# An antibody Fv against a carboxymuconolactone decarboxylase family protein

Our target is a carboxymuconolactone decarboxylase family protein from an unclassified Streptomyces.

Target sequence: MTDRQRELIILRTAHRRGGSFVYDRHRAIAGSCGLDTRETAATAQALGEHPWADGELALLEASDALAAGEPLPQPLWDRLAGELPPEQLIELLILTGQCATMCATLGALHTPPDGGRTLSDGDSP

Starting Fv, each chain numbered sequentially: VH: QVQLKESGPGLVQPSQTLSLTCTVSGFLLYSYNINWVRQATGRGLEWMGGVWADGDTYYNSALKSRLTITRDTSKSQVFLKMHSLQSEDTATYYCARAVLSKKKGYALFTAWGQGTTVTVSS VL: DIQMTQSPASLSASLGETVTIECRASEDINDNLAWYQQKPGKSPQLLIYNADHLYTGVPSRFSGSGSGTQYSLKINSLQSEDVASYFCQHGYDFPWTFGGGTKLELK

Folding the sequences together gives this model.
Amino acid sequence: MTDRQRELIILRTAHRRGGSFVYDRHRAIAGSCGLDTRETAATAQALGEHPWADGELALLEASDALAAGEPLPQPLWDRLAGELPPEQLIELLILTGQCATMCATLGALHTPPDGGRTLSDGDSP
Amino acid sequence: QVQLKESGPGLVQPSQTLSLTCTVSGFLLYSYNINWVRQATGRGLEWMGGVWADGDTYYNSALKSRLTITRDTSKSQVFLKMHSLQSEDTATYYCARAVLSKKKGYALFTAWGQGTTVTVSS
Amino acid sequence: DIQMTQSPASLSASLGETVTIECRASEDINDNLAWYQQKPGKSPQLLIYNADHLYTGVPSRFSGSGSGTQYSLKINSLQSEDVASYFCQHGYDFPWTFGGGTKLELK
């Protein structure tokens, strides 16, 4: 997959998972991956609010479903399988999972309640 | 592939009701905005109305009194019903997927069906 | 309603020429301007959105410009497949309206 395609998937997955650290880091480098500022902002908006290319829209829809822990709807699967070689389809699945895991890990590290100190912020209740 | 296809009668008599169906494939209907646009010879393109992803409907005020748009997301279909047809309703009718941003104040039509020609006889 | 006025209504040009089509809105539409191409017997297809953004898959010889109430579509190095009608459309406010169209033909 291209750098642009990977960045779209990462931004969308991080947005849908609430991974603000991952999202903000990738927003900062999105320009070097072929996204302009408008496109980058659009990854955090409803998909029907930006004129995504149909191939990119399929990737963003897949990111939404996988971020929600849902199987890909059959029409979307058939489209992706018809447009992507098998290795890129596997890359999409792995990338969304890796991004989701990173978002969960960083979320846990920033807000652990304990009898002592938090790792990322001060006075949590 | 993303596709939209209009179907319905090609010939209708004056004062009758037009019923058209837009069948979509390659995308999830409840995630997108579908609109109807018609084109009469010599009159150009006219936006008629649409159904948005959330199910809300909006109509061109010139047509609102006789136009109803509905959808069935389980069948991937959008329907147009227009009453009291007259000869000036003779046109090619298109369904189109619209991009809408209320914050940016724009709408545009990114995918169009092939169109279906409706002639109101007289 | 916002009225969209296109000029010219028809245009003849030779292969390789550069052509410009104008579109004027009756009020400021804040760059919410799209251009569509309709080849004979076909449905419209999006070319340009937000006044100057090329839609995916559109050849780079197409470009859009303008702001406020005045917008232009430019076709560099005219090709035979560019024979079509061209429409501008504002999406700024309800109802969304189209220009009257420009029919482009080869000499």

Every structure here is modelled, and every verdict on binding is a prediction drawn from those models, not a measurement.

## The binding loops and neighbouring framework

We begin with heavy-chain Gly55 to Glu and Val99 to Leu. This variant's affinity is estimated to be lower than that of the running best, our starting design. Neither docks convincingly, so we have no contacts to explain the drop.

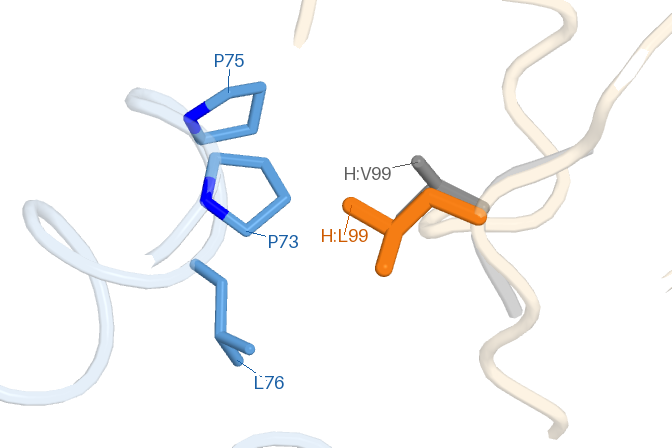
Heavy-chain Val99 to Leu near target Pro73, Pro75 and Leu76, with the old binder overlaid on the new pose: old side chain gray, new orange, target blue. Dashes in these pictures mark polar contacts in a single prediction; the text counts only contacts that most of the models share.

Next come heavy-chain Ser101 to Gly and light-chain Tyr55 to Glu. Here is the call: predicted binding is down. We lose a hydroxyl and trade a ring for a charge, but the placement remains uncertain.

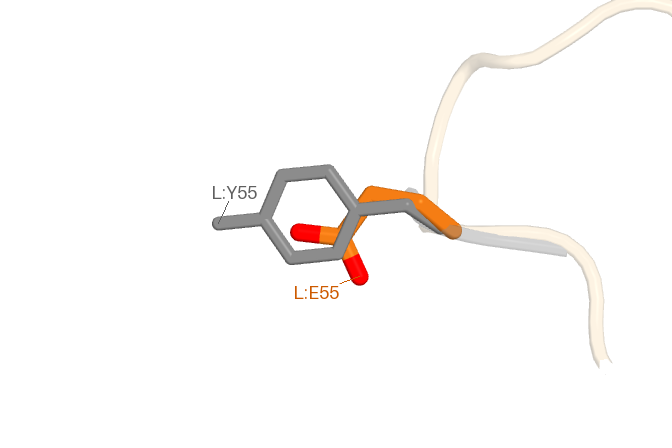
Light-chain Tyr55 to Glu, with the old binder overlaid on the new pose and no target residue close enough to draw.

Now take heavy-chain Arg97 to His, Leu108 to Val and Thr110 to Leu, with light-chain Tyr49 to Met. Relative to the running best, they make the modelled interaction weaker. Reshaping the base of CDR-H3 and the light-chain framework yields no dependable pose.

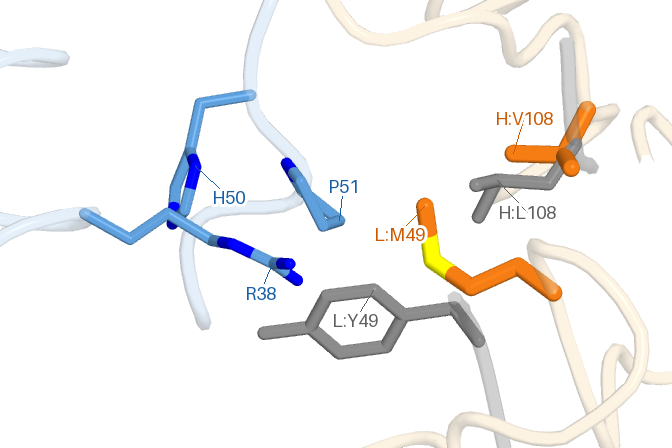
Light-chain Tyr49 to Met and heavy-chain Leu108 to Val, with target Arg38, His50 and Pro51.

We try heavy-chain Leu28 to Phe, Leu100 to Ile and Ser101 to Leu, plus light-chain Asn50 to Gly. Estimated affinity is below that of the running best. These loops are more hydrophobic, yet they find no definite site.

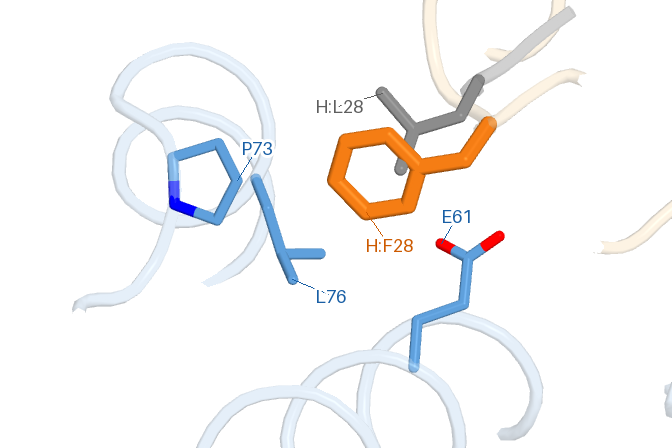
Heavy-chain Leu28 to Phe, with target Glu61, Pro73 and Leu76.

This step combines heavy-chain Gly26 to Glu, Ala98 to Thr and Leu100 to Asn with light-chain Tyr55 to Trp. The call is that predicted binding falls. A more polar heavy chain also leaves us without contacts we can trust.

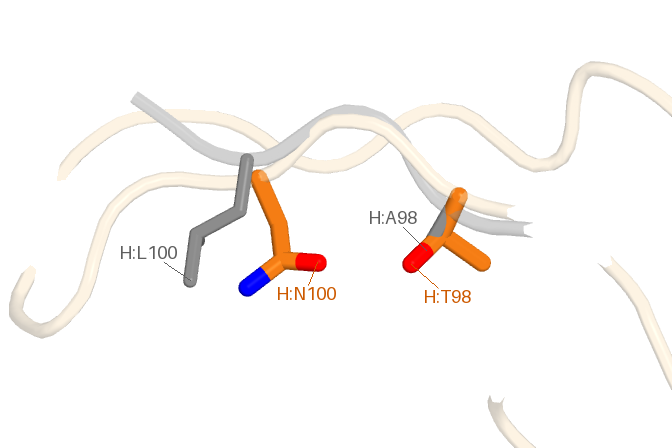
Heavy-chain Leu100 to Asn and Ala98 to Thr, with the old binder overlaid on the new pose and no target residue in range.

Consider heavy-chain Ala98 to Met with light-chain Tyr49 to Glu, Asn50 to His and Tyr55 to Lys. They weaken the computed interaction. Charges replace rings around CDR-L2, but the docking is too doubtful to say why that loses.

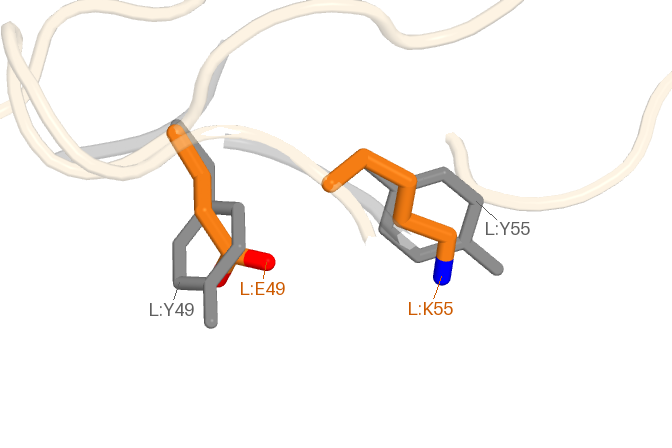
Light-chain Tyr49 to Glu and Tyr55 to Lys, with the old binder overlaid on the new pose and no target residue nearby.

Then we have heavy-chain Val99 to Leu and Leu100 to Gly, with light-chain His53 to Val and Tyr55 to Phe. Affinity is estimated to be lower. The pose is still unresolved, and the starting design remains the running best.

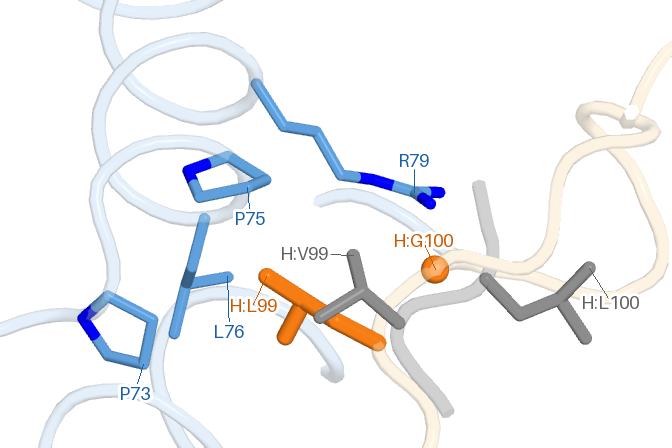
Heavy-chain Val99 to Leu and Leu100 to Gly near target Pro73, Pro75, Leu76 and Arg79, with the old binder overlaid on the new pose.

## CDR-H3 and its light-chain neighbours

Staying in CDR-H3, we make heavy-chain Leu100 to Tyr and Ser101 to Asn. Here is the call: predicted binding is sharply up, and we now have a credible pose. Tyr100 forms a backbone-to-backbone hydrogen bond with target Gly48, while Asn101 rests against target Glu49 and hydrogen-bonds to it.

Glycine leaves its backbone accessible, and an amide is a natural donor for a carboxylate. The tyrosine ring may help shape the loop, though we cannot divide the credit. We carry both replacements forward.

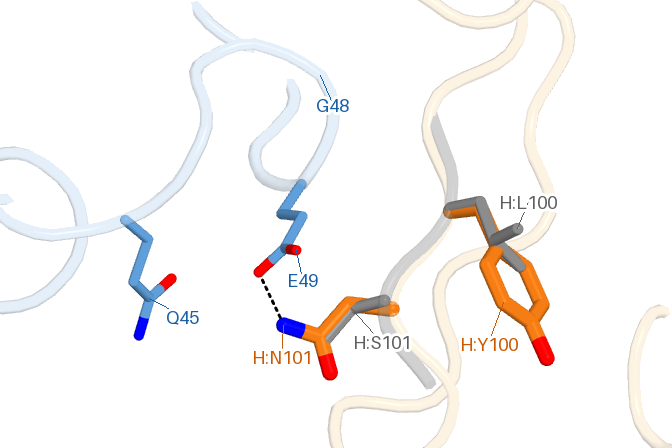
Heavy-chain Leu100 to Tyr and Ser101 to Asn, with target Gln45, Gly48 and Glu49.

Next are heavy-chain Arg97 to Ser, Val99 to Ile, Lys104 to Asp and Leu108 to Tyr. Relative to the running best, they make the modelled interaction much weaker, and the pose becomes unreliable.

Look at what was there. Arg97 made a salt bridge with target Asp54, Val99 lay against target Glu49, His50 and Pro51, and Leu108 also met Pro51. Lys104 only grazed target Arg38 and Gln45. Serine cannot replace that salt bridge, and larger side chains may crowd the proline, but neither explanation is tested alone.

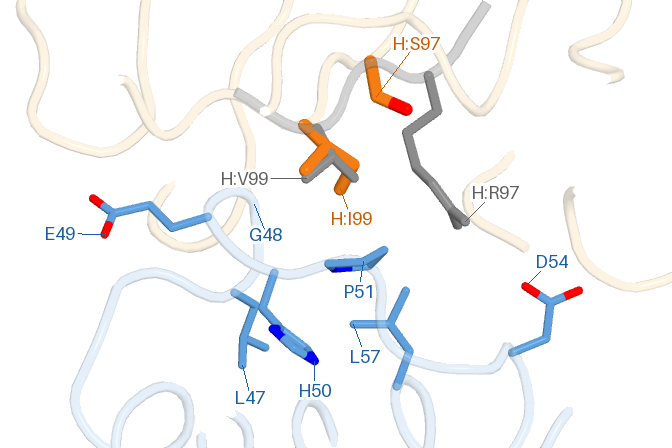
Heavy-chain Val99 to Ile and Arg97 to Ser, with target Leu47 through Pro51, Asp54 and Leu57.

Now try heavy-chain Tyr100 to Trp and Tyr106 to Trp, with light-chain Tyr49 to Trp and Asn50 to Asp. This variant's affinity is estimated to be close to that of the running best.

Heavy-chain Trp100 keeps the backbone bond, while the ring at 106 moves from target His50 and Pro51 to Arg38. Light-chain Trp49 extends its contact from Pro51 to His50 and Arg38, and Asp50 turns a glancing contact with Arg38 into a salt bridge. Heavy-chain Thr110 reaches Pro51, but Asn101 loses its hydrogen bond. Gains and losses seem to cancel, so we keep the running best.

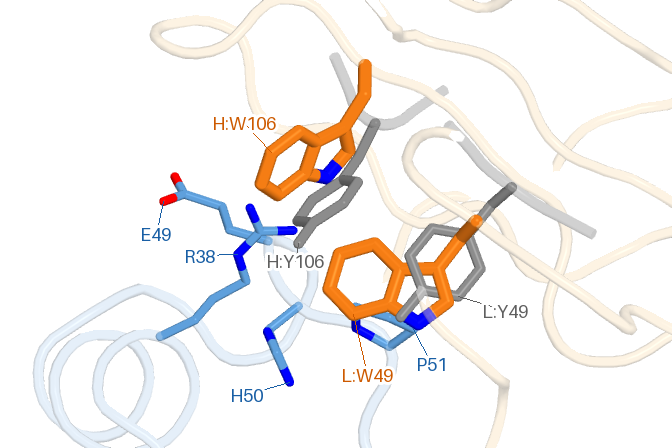
Heavy-chain Tyr106 to Trp and light-chain Tyr49 to Trp, with target Arg38, Glu49, His50 and Pro51.

What about heavy-chain Tyr100 to Asp and Tyr106 to Arg? The call is a steep fall in predicted binding. With no stable placement, we can no longer count on the bond to target Gly48 or the packing on His50 and Pro51. Plausibly, the aspartate is repelled by target Glu49 and the arginine by target Arg38.

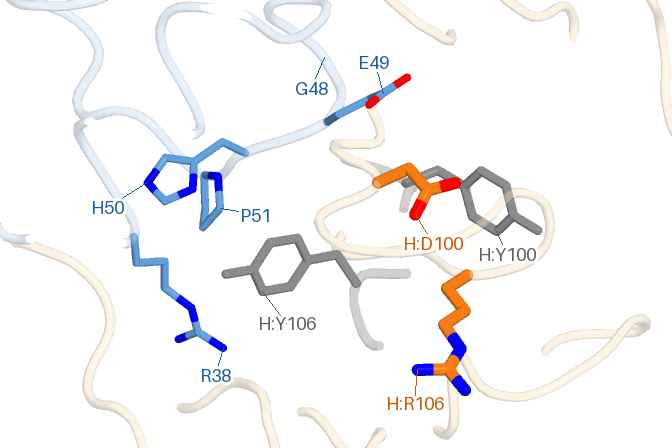
Heavy-chain Tyr106 to Arg and Tyr100 to Asp, overlaid on the earlier pose, with target Arg38 and Gly48 through Pro51.

We take heavy-chain Tyr58 to Lys, Tyr106 to Arg and Ala107 to Val, with light-chain His53 to Phe. They make the computed interaction weaker, though the pose survives.

Heavy-chain Arg106 gives up the tyrosine's packing and finds no lasting partner, which suggests this site prefers a ring. Positions 58 and 107 make no regular contact before or after. Light-chain Phe53 leans on target Arg38, where histidine made a hydrogen bond. Again heavy-chain Thr110 reaches target Pro51 and Asn101 loses its hydrogen bond.

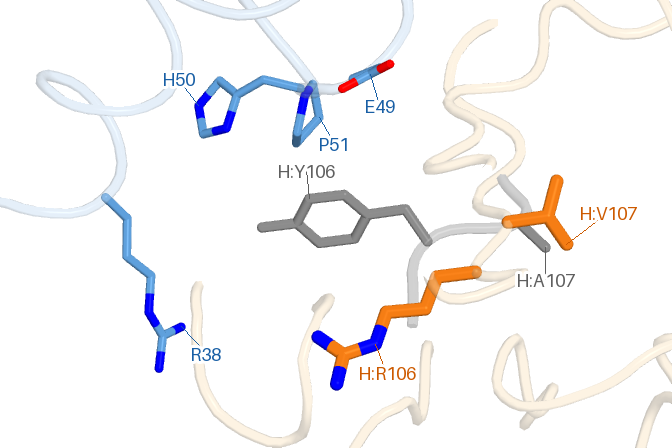
Heavy-chain Tyr106 to Arg and Ala107 to Val, with target Arg38, Glu49, His50 and Pro51.

## CDR-H1 and the surrounding loops

Here we make heavy-chain Ser31 to Tyr, Ile34 to Met and Ala53 to Val, with light-chain His53 to Tyr. Estimated affinity is higher than that of the running best.

Heavy-chain Ser31 merely brushed target Gly48. Tyrosine lies against target Leu47, Glu61 and Asp64 and hydrogen-bonds to Asp64, while neighbouring Tyr32 gives up its packing on Leu47 and Glu61. A ring with a polar tip suits this partly greasy, partly acidic patch, and is our likeliest explanation. Heavy-chain positions 34 and 53 remain out of steady contact, and light-chain Tyr53 trades the hydrogen bond to target Arg38 for packing. All four replacements go forward.

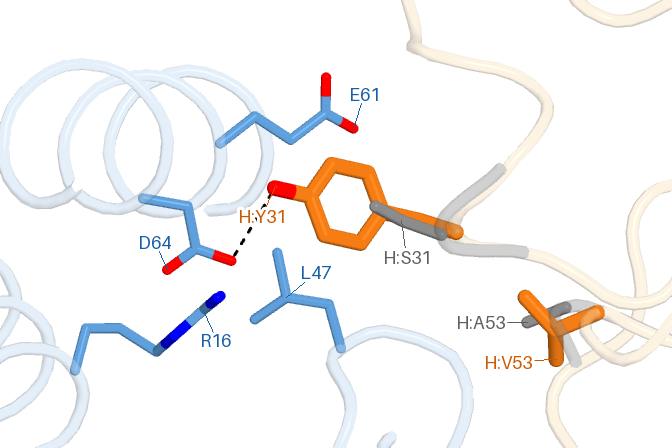
Heavy-chain Ser31 to Tyr and Ala53 to Val, with target Arg16, Leu47, Glu61 and Asp64.

Next come heavy-chain Tyr32 to Asn, Tyr58 to Lys and Lys104 to Glu, with light-chain Asn32 to Thr. Here is the call: predicted binding is up.

Heavy-chain Asn32 keeps the hydrogen bond to target Glu61 but sheds the ring's contacts with Gly48 and Leu57. Perhaps that makes room, because heavy-chain Tyr31 and Asn33 now bond to the Gly48 backbone, and Arg97 settles against Leu57. Where Lys104 skimmed target Gln45, Glu104 forms a salt bridge with Arg38. Heavy-chain Lys58 and light-chain Thr32, like their predecessors, have no consistent contact.

There are costs on the heavy chain: Tyr31 loses its bond to target Asp64, Tyr106 leaves Glu49, and Leu108 leaves Pro51. We keep the whole set.

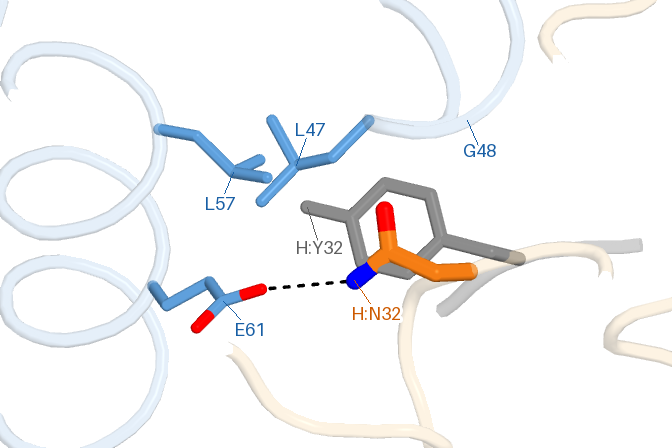
Heavy-chain Tyr32 to Asn, with target Leu47, Gly48, Leu57 and Glu61.

Now consider heavy-chain Leu28 to Phe and Asn101 to Arg. Relative to the running best, they make the modelled interaction weaker.

Phe28 keeps leucine's backbone bond to target Glu61 and its packing on Glu61, Pro73 and Leu76. Arg101 turns the hydrogen bond with target Glu49 into a salt bridge and adds contact with Gln45, while heavy-chain Arg97 slips off Leu57. These contacts do not clearly explain the loss, so an extra salt bridge is no guarantee.

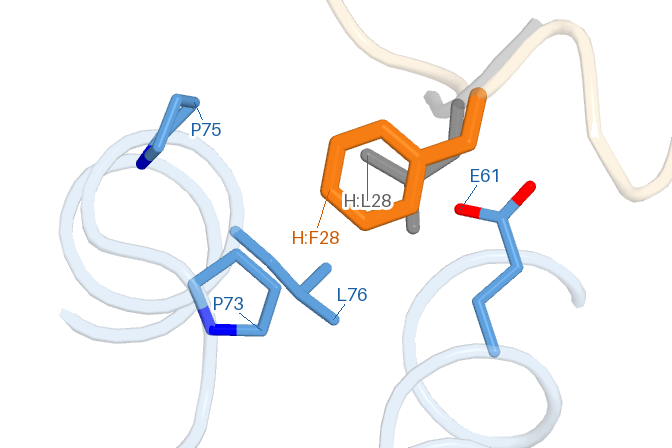
Heavy-chain Leu28 to Phe, with target Glu61, Pro73, Pro75 and Leu76.

## What this target wants

Our best design comes from the step that introduced heavy-chain Asn32 and Glu104. It is predicted to bind far better than the start, with moderate confidence in its interface.

Its sequence: VH: QVQLKESGPGLVQPSQTLSLTCTVSGFLLYYNNMNWVRQATGRGLEWMGGVWVDGDTKYNSALKSRLTITRDTSKSQVFLKMHSLQSEDTATYYCARAVYNKKEGYALFTAWGQGTTVTVSS VL: DIQMTQSPASLSASLGETVTIECRASEDINDTLAWYQQKPGKSPQLLIYNADYLYTGVPSRFSGSGSGTQYSLKINSLQSEDVASYFCQHGYDFPWTFGGGTKLELK

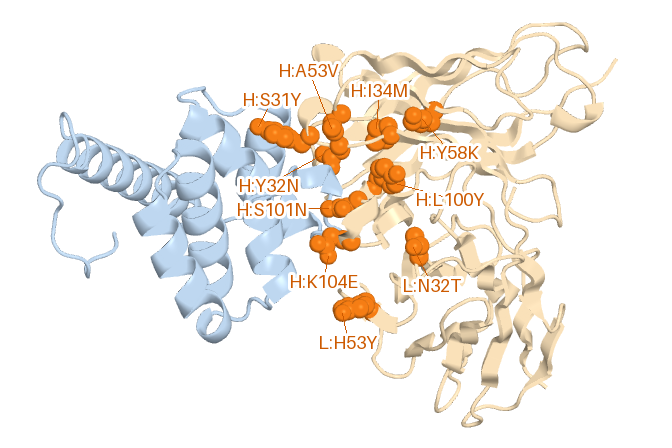
The final complex, with the target pale blue, the binder pale orange and side chains changed from the start as orange spheres.

The predictions favor an interface centred on target Gly48 through Pro51. Heavy-chain Tyr31, Asn33 and Tyr100 hydrogen-bond to the Gly48 backbone. Heavy-chain Val99, Tyr106 and Thr110 join light-chain Tyr49 and Tyr55 around Pro51. Rings suit heavy-chain positions 31, 100 and 106, and leucine suffices at 28, against target Pro73 and Leu76.

Around that centre, they favor matched polar partners on the heavy chain: Arg97 for target Asp54, Glu104 for Arg38, and compact amides at 32 and 101 for Glu61 and Glu49.

They argue against charges at heavy-chain 100 and 106, removing Arg97 while enlarging its neighbours, and added bulk at 28 and 101 together. Since every step combines replacements, each of these preferences remains an inference.